# Mutating a minibinder against a Streptococcus suis DUF6176 protein

The target is a DUF6176 family protein from Streptococcus suis, possibly a single domain of it, and the binder is a helical miniprotein of 63 residues.

Target: MKLNVELSRFRVKEGKTVQVDEWMAFLNEHMEDTLLTLEGEKMYVETIFREVLDGREYLYWYSIQAEGGNEVEDSESYIDKKHLEYWEECIDPSYGMVDLEPQVIMIPKPIYETMEELDRQYDETFKK

Starting design: MFSAFYMMLYALALEFDPDFYDELEEFIDETRRDPGLTREERKEAIKEYVRENNPDIHDRFFR

Predicted structure:
């Protein structure tokens, strides 16, 4: 099993704090459907962090994902459509993306073995 | 959810060069259908494609 551990930083547009609040509330309020978007992607952990640093607001995407899942955004999921709409409204494209380098990845063996089992089971769920 | 990499790249293309967005989407679809590529290899291929075809978007996206 190959795991990709990623952390990326994005900047929120000036004046969009309320819209980010709505965005995060939307994802939390629709958690069951949000989690369904992760299964086809082999996304085992996805966490969004938020901070204000030097007067600017940032969002961070942290993820642990296995290879071989669906990487396509063409889902007709209302979650994915709404998520993209909020992204376009809230995220400052002129800032870009800062992809942070993982230095140490610590996953205890019982947790890693659970991820390996999910990876093996994927074909039964999404390939057949 | 959609990968943050793809979402941000699409958002940049729509913002700064909507005609490029269509070309980029097609290229991404091609790399996605190549079963010989890992995620990192796809991202590298996409980075190179963007650098060659829209250097301004490349420079904004990859800081």

All structures and binding effects described here are predicted by computation, with none measured in a laboratory.

The binder's N-terminal loop and first helix lie against a largely hydrophobic target surface that includes Leu27, Phe10, Trp87 and Pro93. Its second and third helices make salt bridges with acidic target residues, including Glu6, Glu71 and Glu73, while its C-terminal end rests on the target's Tyr95 and Met97.

Each step mutates the template, the best binder so far, and is compared with it.

## Step 1: methionine 8 to alanine, arginine 39 to tyrosine

What follows from a smaller side chain in helix 1 and an aromatic ring in helix 3?

Result: The modelled interaction is about as strong as before, so the template stays. Ala8 keeps methionine's packing on the target's Phe10 and Trp87 but no longer reaches Pro93 or Gly96. Tyr39 replaces the salt bridge to target Glu6 with a hydrogen bond.

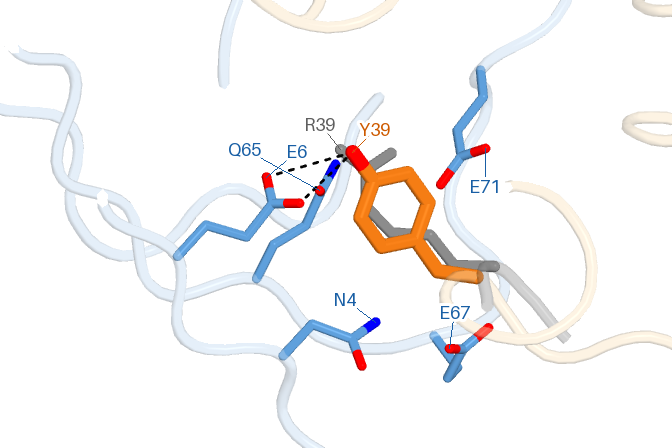
Arginine 39 to tyrosine near target Asn4, Glu6 and Glu67, with the old side chain gray, the new one orange and target residues blue. The close-ups each come from a single predicted structure, whose polar contacts are dashed; some don't hold up in repeat predictions, and the text doesn't count them.

## Step 2: arginine 39 to lysine

How does a different positive side chain fare here?

Result: Predicted binding holds level, and the template is unchanged. Lysine preserves the salt bridge to the target's Glu6, packing on Asn4 and backbone hydrogen bond to Glu67. An added hydrogen bond to target Gln65 brings no evident benefit.

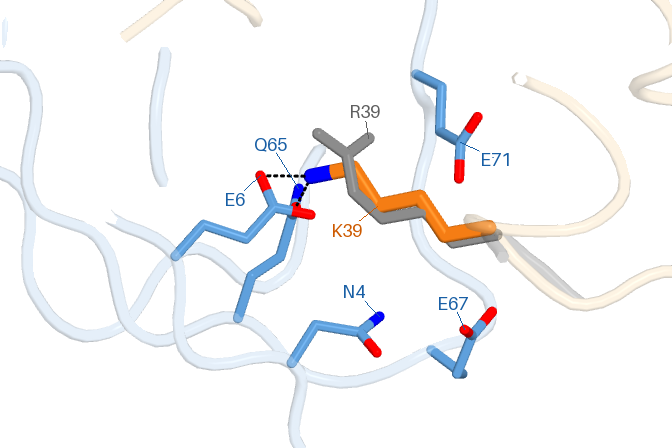
Arginine 39 to lysine, with target Glu6, Gln65 and Glu67.

## Step 3: arginine 63 to asparagine

What does shortening the binder's last residue do?

Result: The modelled interface is no better or worse, and the mutation is dropped. Arg63 packs on the target's Tyr95 and hydrogen-bonds to its backbone, whereas Asn63 has no lasting contact. This terminal attachment appears dispensable.

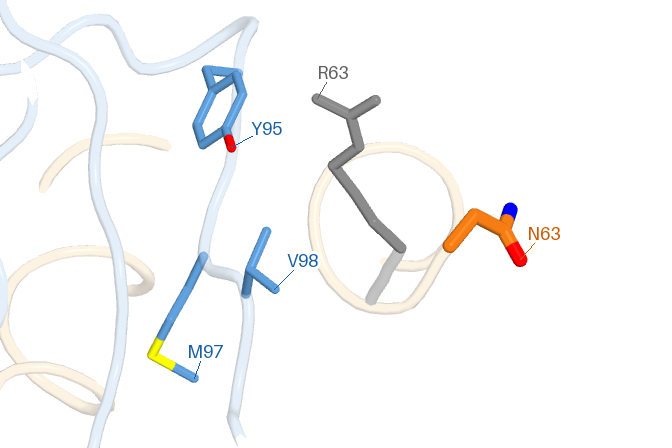
Arginine 63 to asparagine, with target Tyr95, Met97 and Val98.

## Step 4: arginine 39 to serine, glutamate 40 to histidine

What happens when neighbouring charges in helix 3 are replaced?

Result: The pair has little effect on predicted binding and is not kept. Ser39 loses the salt bridge to target Glu6, but retains the backbone bond to Glu67 and hydrogen-bonds to Glu71. His40, like the glutamate, only grazes target Glu67.

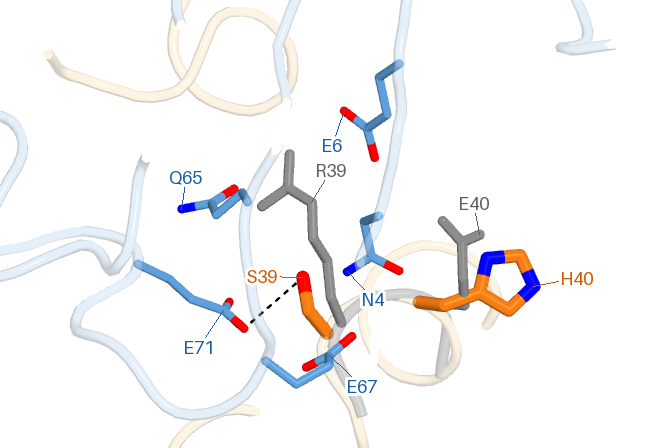
Arginine 39 to serine and glutamate 40 to histidine, with target Glu6, Glu67 and Glu71.

## Step 5: methionine 1 to asparagine, arginine 60 to tyrosine

How do a polar first residue and an aromatic ring in helix 4 fare?

Result: The modelled interaction is essentially unchanged, so the template stands. Asn1 gives up packing on the target's Leu27, Glu46 and His83, instead touching Leu38 and hydrogen-bonding to His83. Tyr60 packs on target Pro93 and Ser94, where arginine hardly met the surface. Losses and gains may cancel.

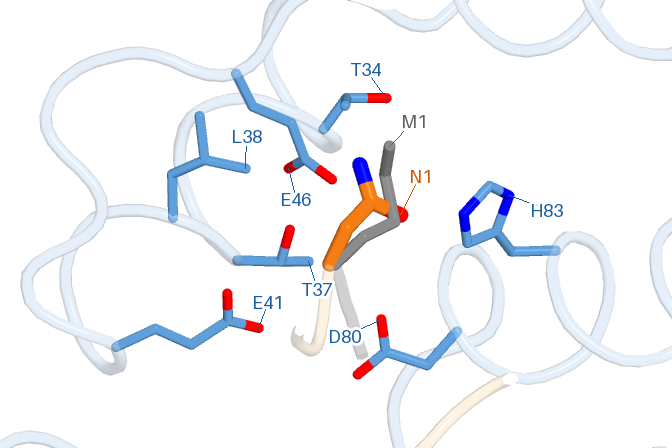
Methionine 1 to asparagine, with target Leu38, Glu41, Glu46 and His83.

## Step 6: phenylalanine 2 to isoleucine, alanine 4 to proline

What comes of reshaping the N-terminal loop and the start of helix 1?

Result: The modelled interface improves, and this design becomes the template. Ile2 keeps the contact with target Asp80 but not Glu73. Pro4 adds the target's Trp61 to alanine's partners, Phe10 and Trp87. Proline suits both the start of a helix and packing against aromatic rings, which may explain the gain, though neither mutation is tried alone.

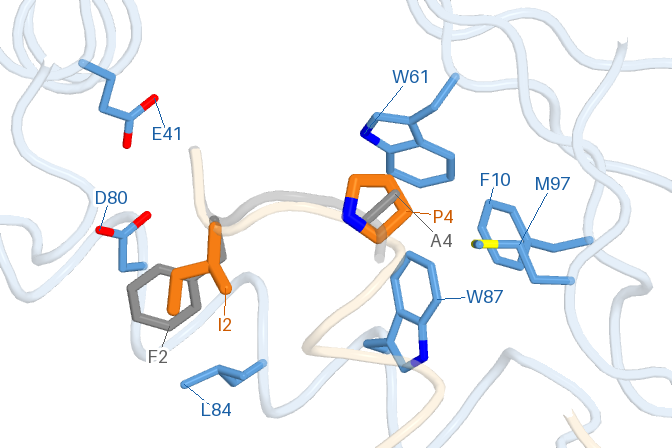
Phenylalanine 2 to isoleucine and alanine 4 to proline, with target Phe10, Trp61, Asp80 and Trp87.

## Step 7: arginine 39 to serine

What does this helix 3 mutation do by itself?

Result: Predicted binding barely moves, and Arg39 stays. The salt bridge to target Glu6 disappears while the backbone bond to Glu67 persists, suggesting that the side chain contributes little.

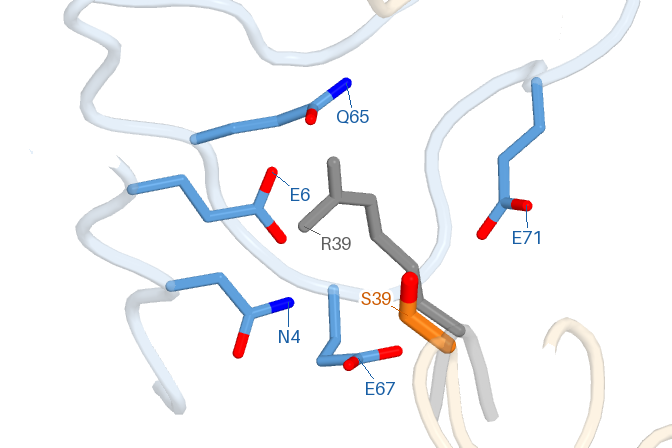
Arginine 39 to serine, with target Glu6, Glu67 and Glu71.

## Step 8: proline 4 to serine, methionine 8 to isoleucine

How does helix 1 respond to a small polar residue and a branched one?

Result: The modelled interaction gets weaker, and both are discarded. In the template, these positions cover the target's aromatic patch around Phe10 and Trp87. The mutant cannot be placed reliably, so its contacts are unknown. Serine offers less nonpolar surface and isoleucine is less flexible than methionine; either could be responsible.

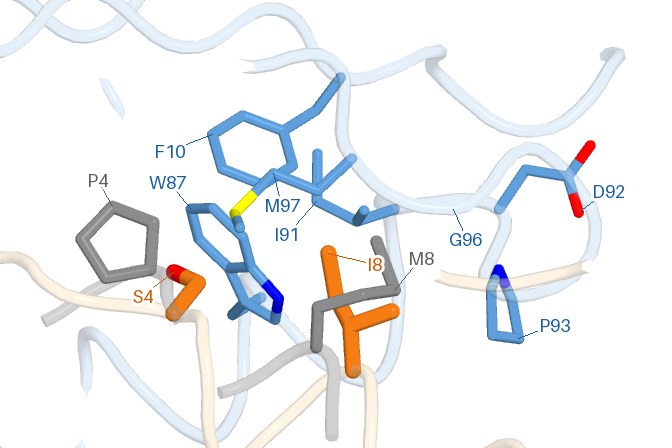
Methionine 8 to isoleucine and proline 4 to serine, with target Phe10, Trp87 and Pro93.

## Step 9: methionine 1 to leucine, arginine 42 to lysine

What do conservative swaps at the N-terminus and in helix 3 do?

Result: Together they are predicted to improve binding, and both enter the template. Leu1 repeats methionine's packing on the target's Leu27, Glu46 and His83 and its backbone bonds to Thr37, Glu41 and Glu46. Lys42 loses the salt bridge to target Glu71, and the binder's Tyr10 now touches target Leu84. These contacts do not clearly explain the gain.

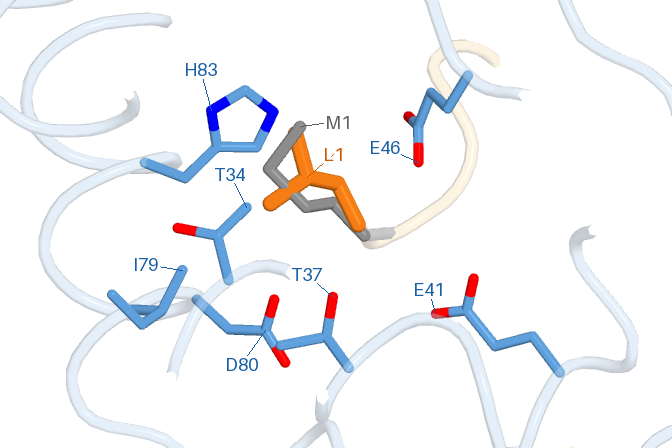
Methionine 1 to leucine, with target Thr37, Glu41, Glu46 and His83.

## Step 10: proline 4 to arginine, glutamate 15 to histidine

What is the effect of changing charges at both ends of helix 1?

Result: The modelled interface deteriorates sharply, and the template is retained. No dependable binding position emerges. Glu15 only brushes target Pro93, whereas Pro4 sits against Phe10, Trp61 and Trp87. A long, charged arginine in that patch is the likelier cause, though it is not isolated.

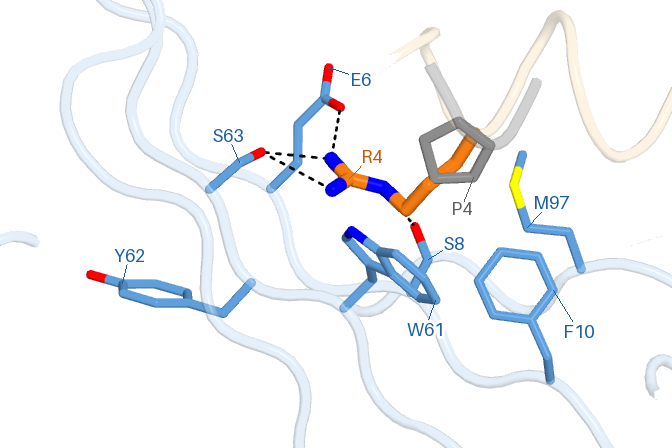
Proline 4 to arginine, with target Phe10, Trp61 and Met97.

## Step 11: arginine 33 to alanine, arginine 39 to alanine

What happens when arginines in helices 2 and 3 are trimmed?

Result: The modelled interaction stays about level, and neither mutation is adopted. Position 33 largely lets go of target Val72. Ala39 loses the side-chain contacts with the target's Asn4, Glu6 and Gln65 but keeps the backbone bond to Glu67.

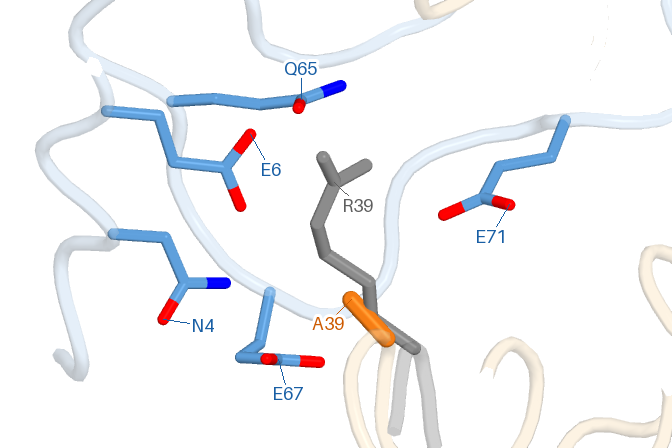
Arginine 39 to alanine, with target Asn4, Glu6, Gln65 and Glu67.

## Step 12: glutamate 15 to valine, arginine 39 to histidine

How do a nonpolar residue in helix 1 and an imidazole in helix 3 fare?

Result: No real change in binding is predicted, so the template remains. Val15 is as marginal to target Pro93 as glutamate. His39 trades the Glu6 salt bridge for hydrogen bonds to the target's Glu71 and Ala66 backbone, and again keeps the backbone bond to Glu67.

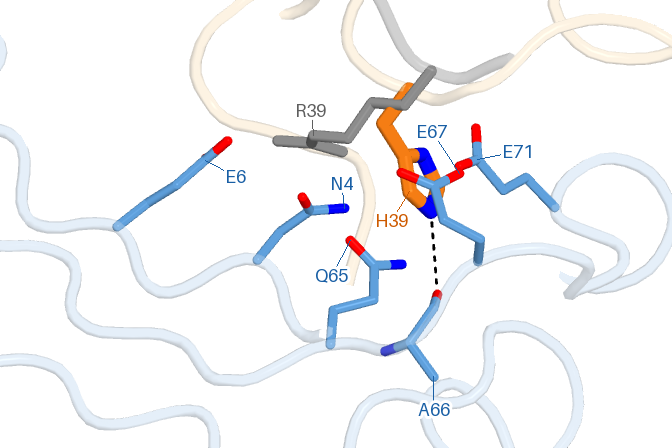
Arginine 39 to histidine, with target Glu6, Ala66, Glu67 and Glu71.

## Step 13: methionine 8 to glutamine

What does an amide of similar length do in helix 1?

Result: The modelled interaction gets much stronger, making this the new template. Gln8 keeps methionine's packing on the target's Phe10 and Gly96, packs on and hydrogen-bonds to Trp87, and bonds to the backbone of Asp92 and Gly96. The binder shifts, bringing its Ala11 onto target Pro93 and its Phe16 onto Ser94. Glutamine probably satisfies polar groups at the patch's edge that a nonpolar side chain cannot.

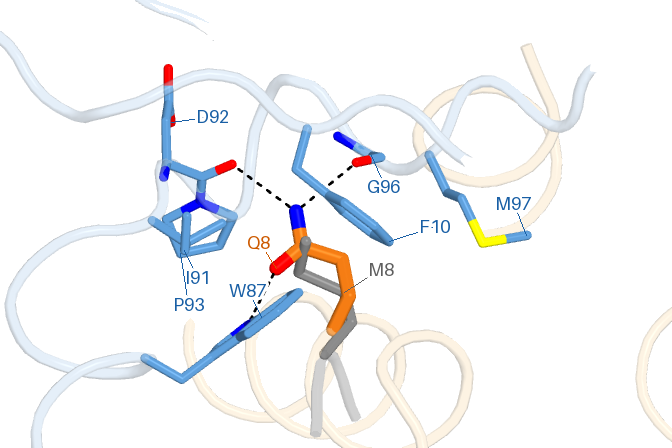
Methionine 8 to glutamine, with target Phe10, Trp87, Asp92 and Gly96.

## Step 14: arginine 32 to leucine

What follows from a hydrophobic replacement in helix 2?

Result: This mutation is predicted to impair binding and is set aside. Arg32 hydrogen-bonds to the backbone of target Glu71, while leucine can only pack against that residue. The binder's Ile2 also loses its backbone bond to target Asp80. This acidic target loop seems to prefer a positive hydrogen-bond donor here.

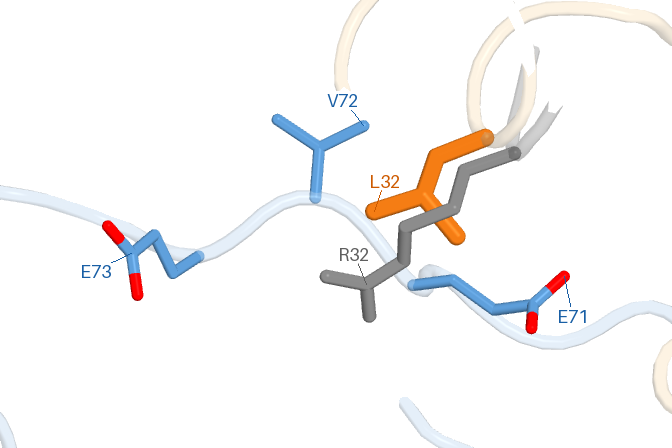
Arginine 32 to leucine, with target Glu71, Val72 and Glu73.

## Step 15: alanine 11 to tyrosine, glutamate 40 to glutamine

What do a larger residue in helix 1 and a neutral one in helix 3 do?

Result: The modelled interface deteriorates greatly, and the pair is rejected. Tyr11 reaches beyond target Pro93 to Trp87 and Glu88, and the previously peripheral position 40 hydrogen-bonds to Glu6. However, the binder's Ile2, Arg32 and Arg39 lose hydrogen bonds to the target's Asp80, Glu71 and Glu41, respectively. The bulky ring may push the binder out of position.

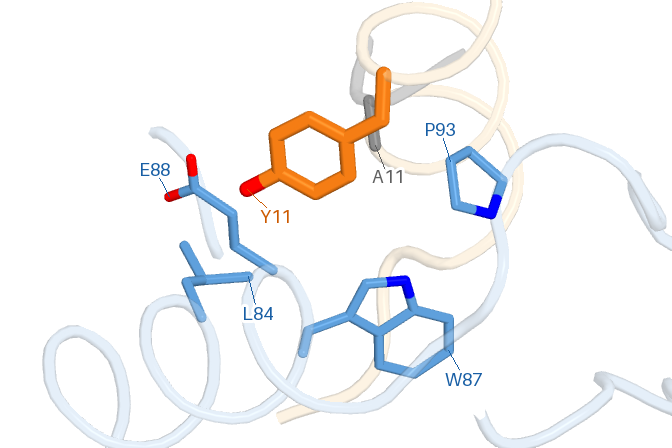
Alanine 11 to tyrosine, with target Trp87, Glu88 and Pro93.

## Step 16: glutamate 40 to glutamine

How does this mutation behave alone?

Result: Predicted binding is about the same, and Glu40 stays. Both side chains merely skim the target near Glu67. This points to Tyr11 as the main cause of the previous loss.

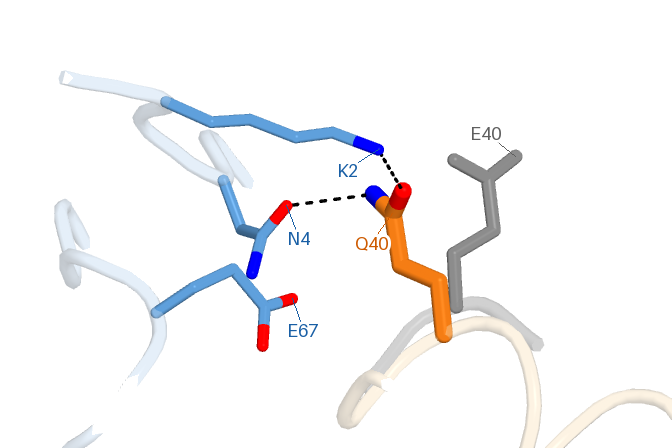
Glutamate 40 to glutamine, with target Lys2, Asn4 and Glu67.

## What does this target want from a binder?

The best design is the template from step 13, carrying Leu1, Ile2, Pro4, Gln8 and Lys42. Its interface is modelled with confidence, and it is predicted to bind far better than the starting design.

Final design: LISPFYMQLYALALEFDPDFYDELEEFIDETRRDPGLTREEKKEAIKEYVRENNPDIHDRFFR

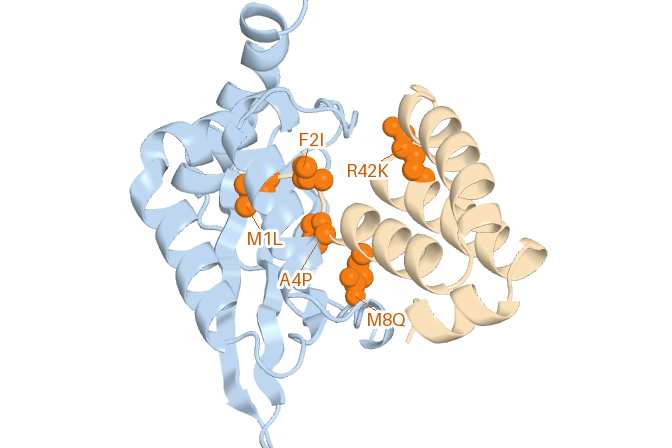
The final complex, with the target pale blue, the binder pale orange and side chains that differ from the start as orange spheres.

The predictions favor an interface built on the binder's N-terminal loop and first helix. The clearest preference is glutamine at position 8, packing on the target's Phe10 and Trp87 while hydrogen-bonding to Trp87 and the nearby loop backbone. They also favor compact, nonpolar proline at position 4 against target Phe10, Trp61 and Trp87, and aliphatic residues at positions 1 and 2, whose backbone bonds to the target, although each of these arrived with a second mutation. The binder's Phe5 and Met7 add hydrophobic packing but are untested.

Position 11 appears to need a small side chain against target Pro93, and position 32 does better with arginine than leucine beside target Glu71. Binder positions 15, 33, 39, 40 and 63 tolerate change, with position 39 keeping its backbone bond to target Glu67 in every variant tried.

The predictions argue against bulk at position 11, loss of the hydrogen-bond donor at 32 and, less certainly, polar or charged residues at 4 or isoleucine at 8.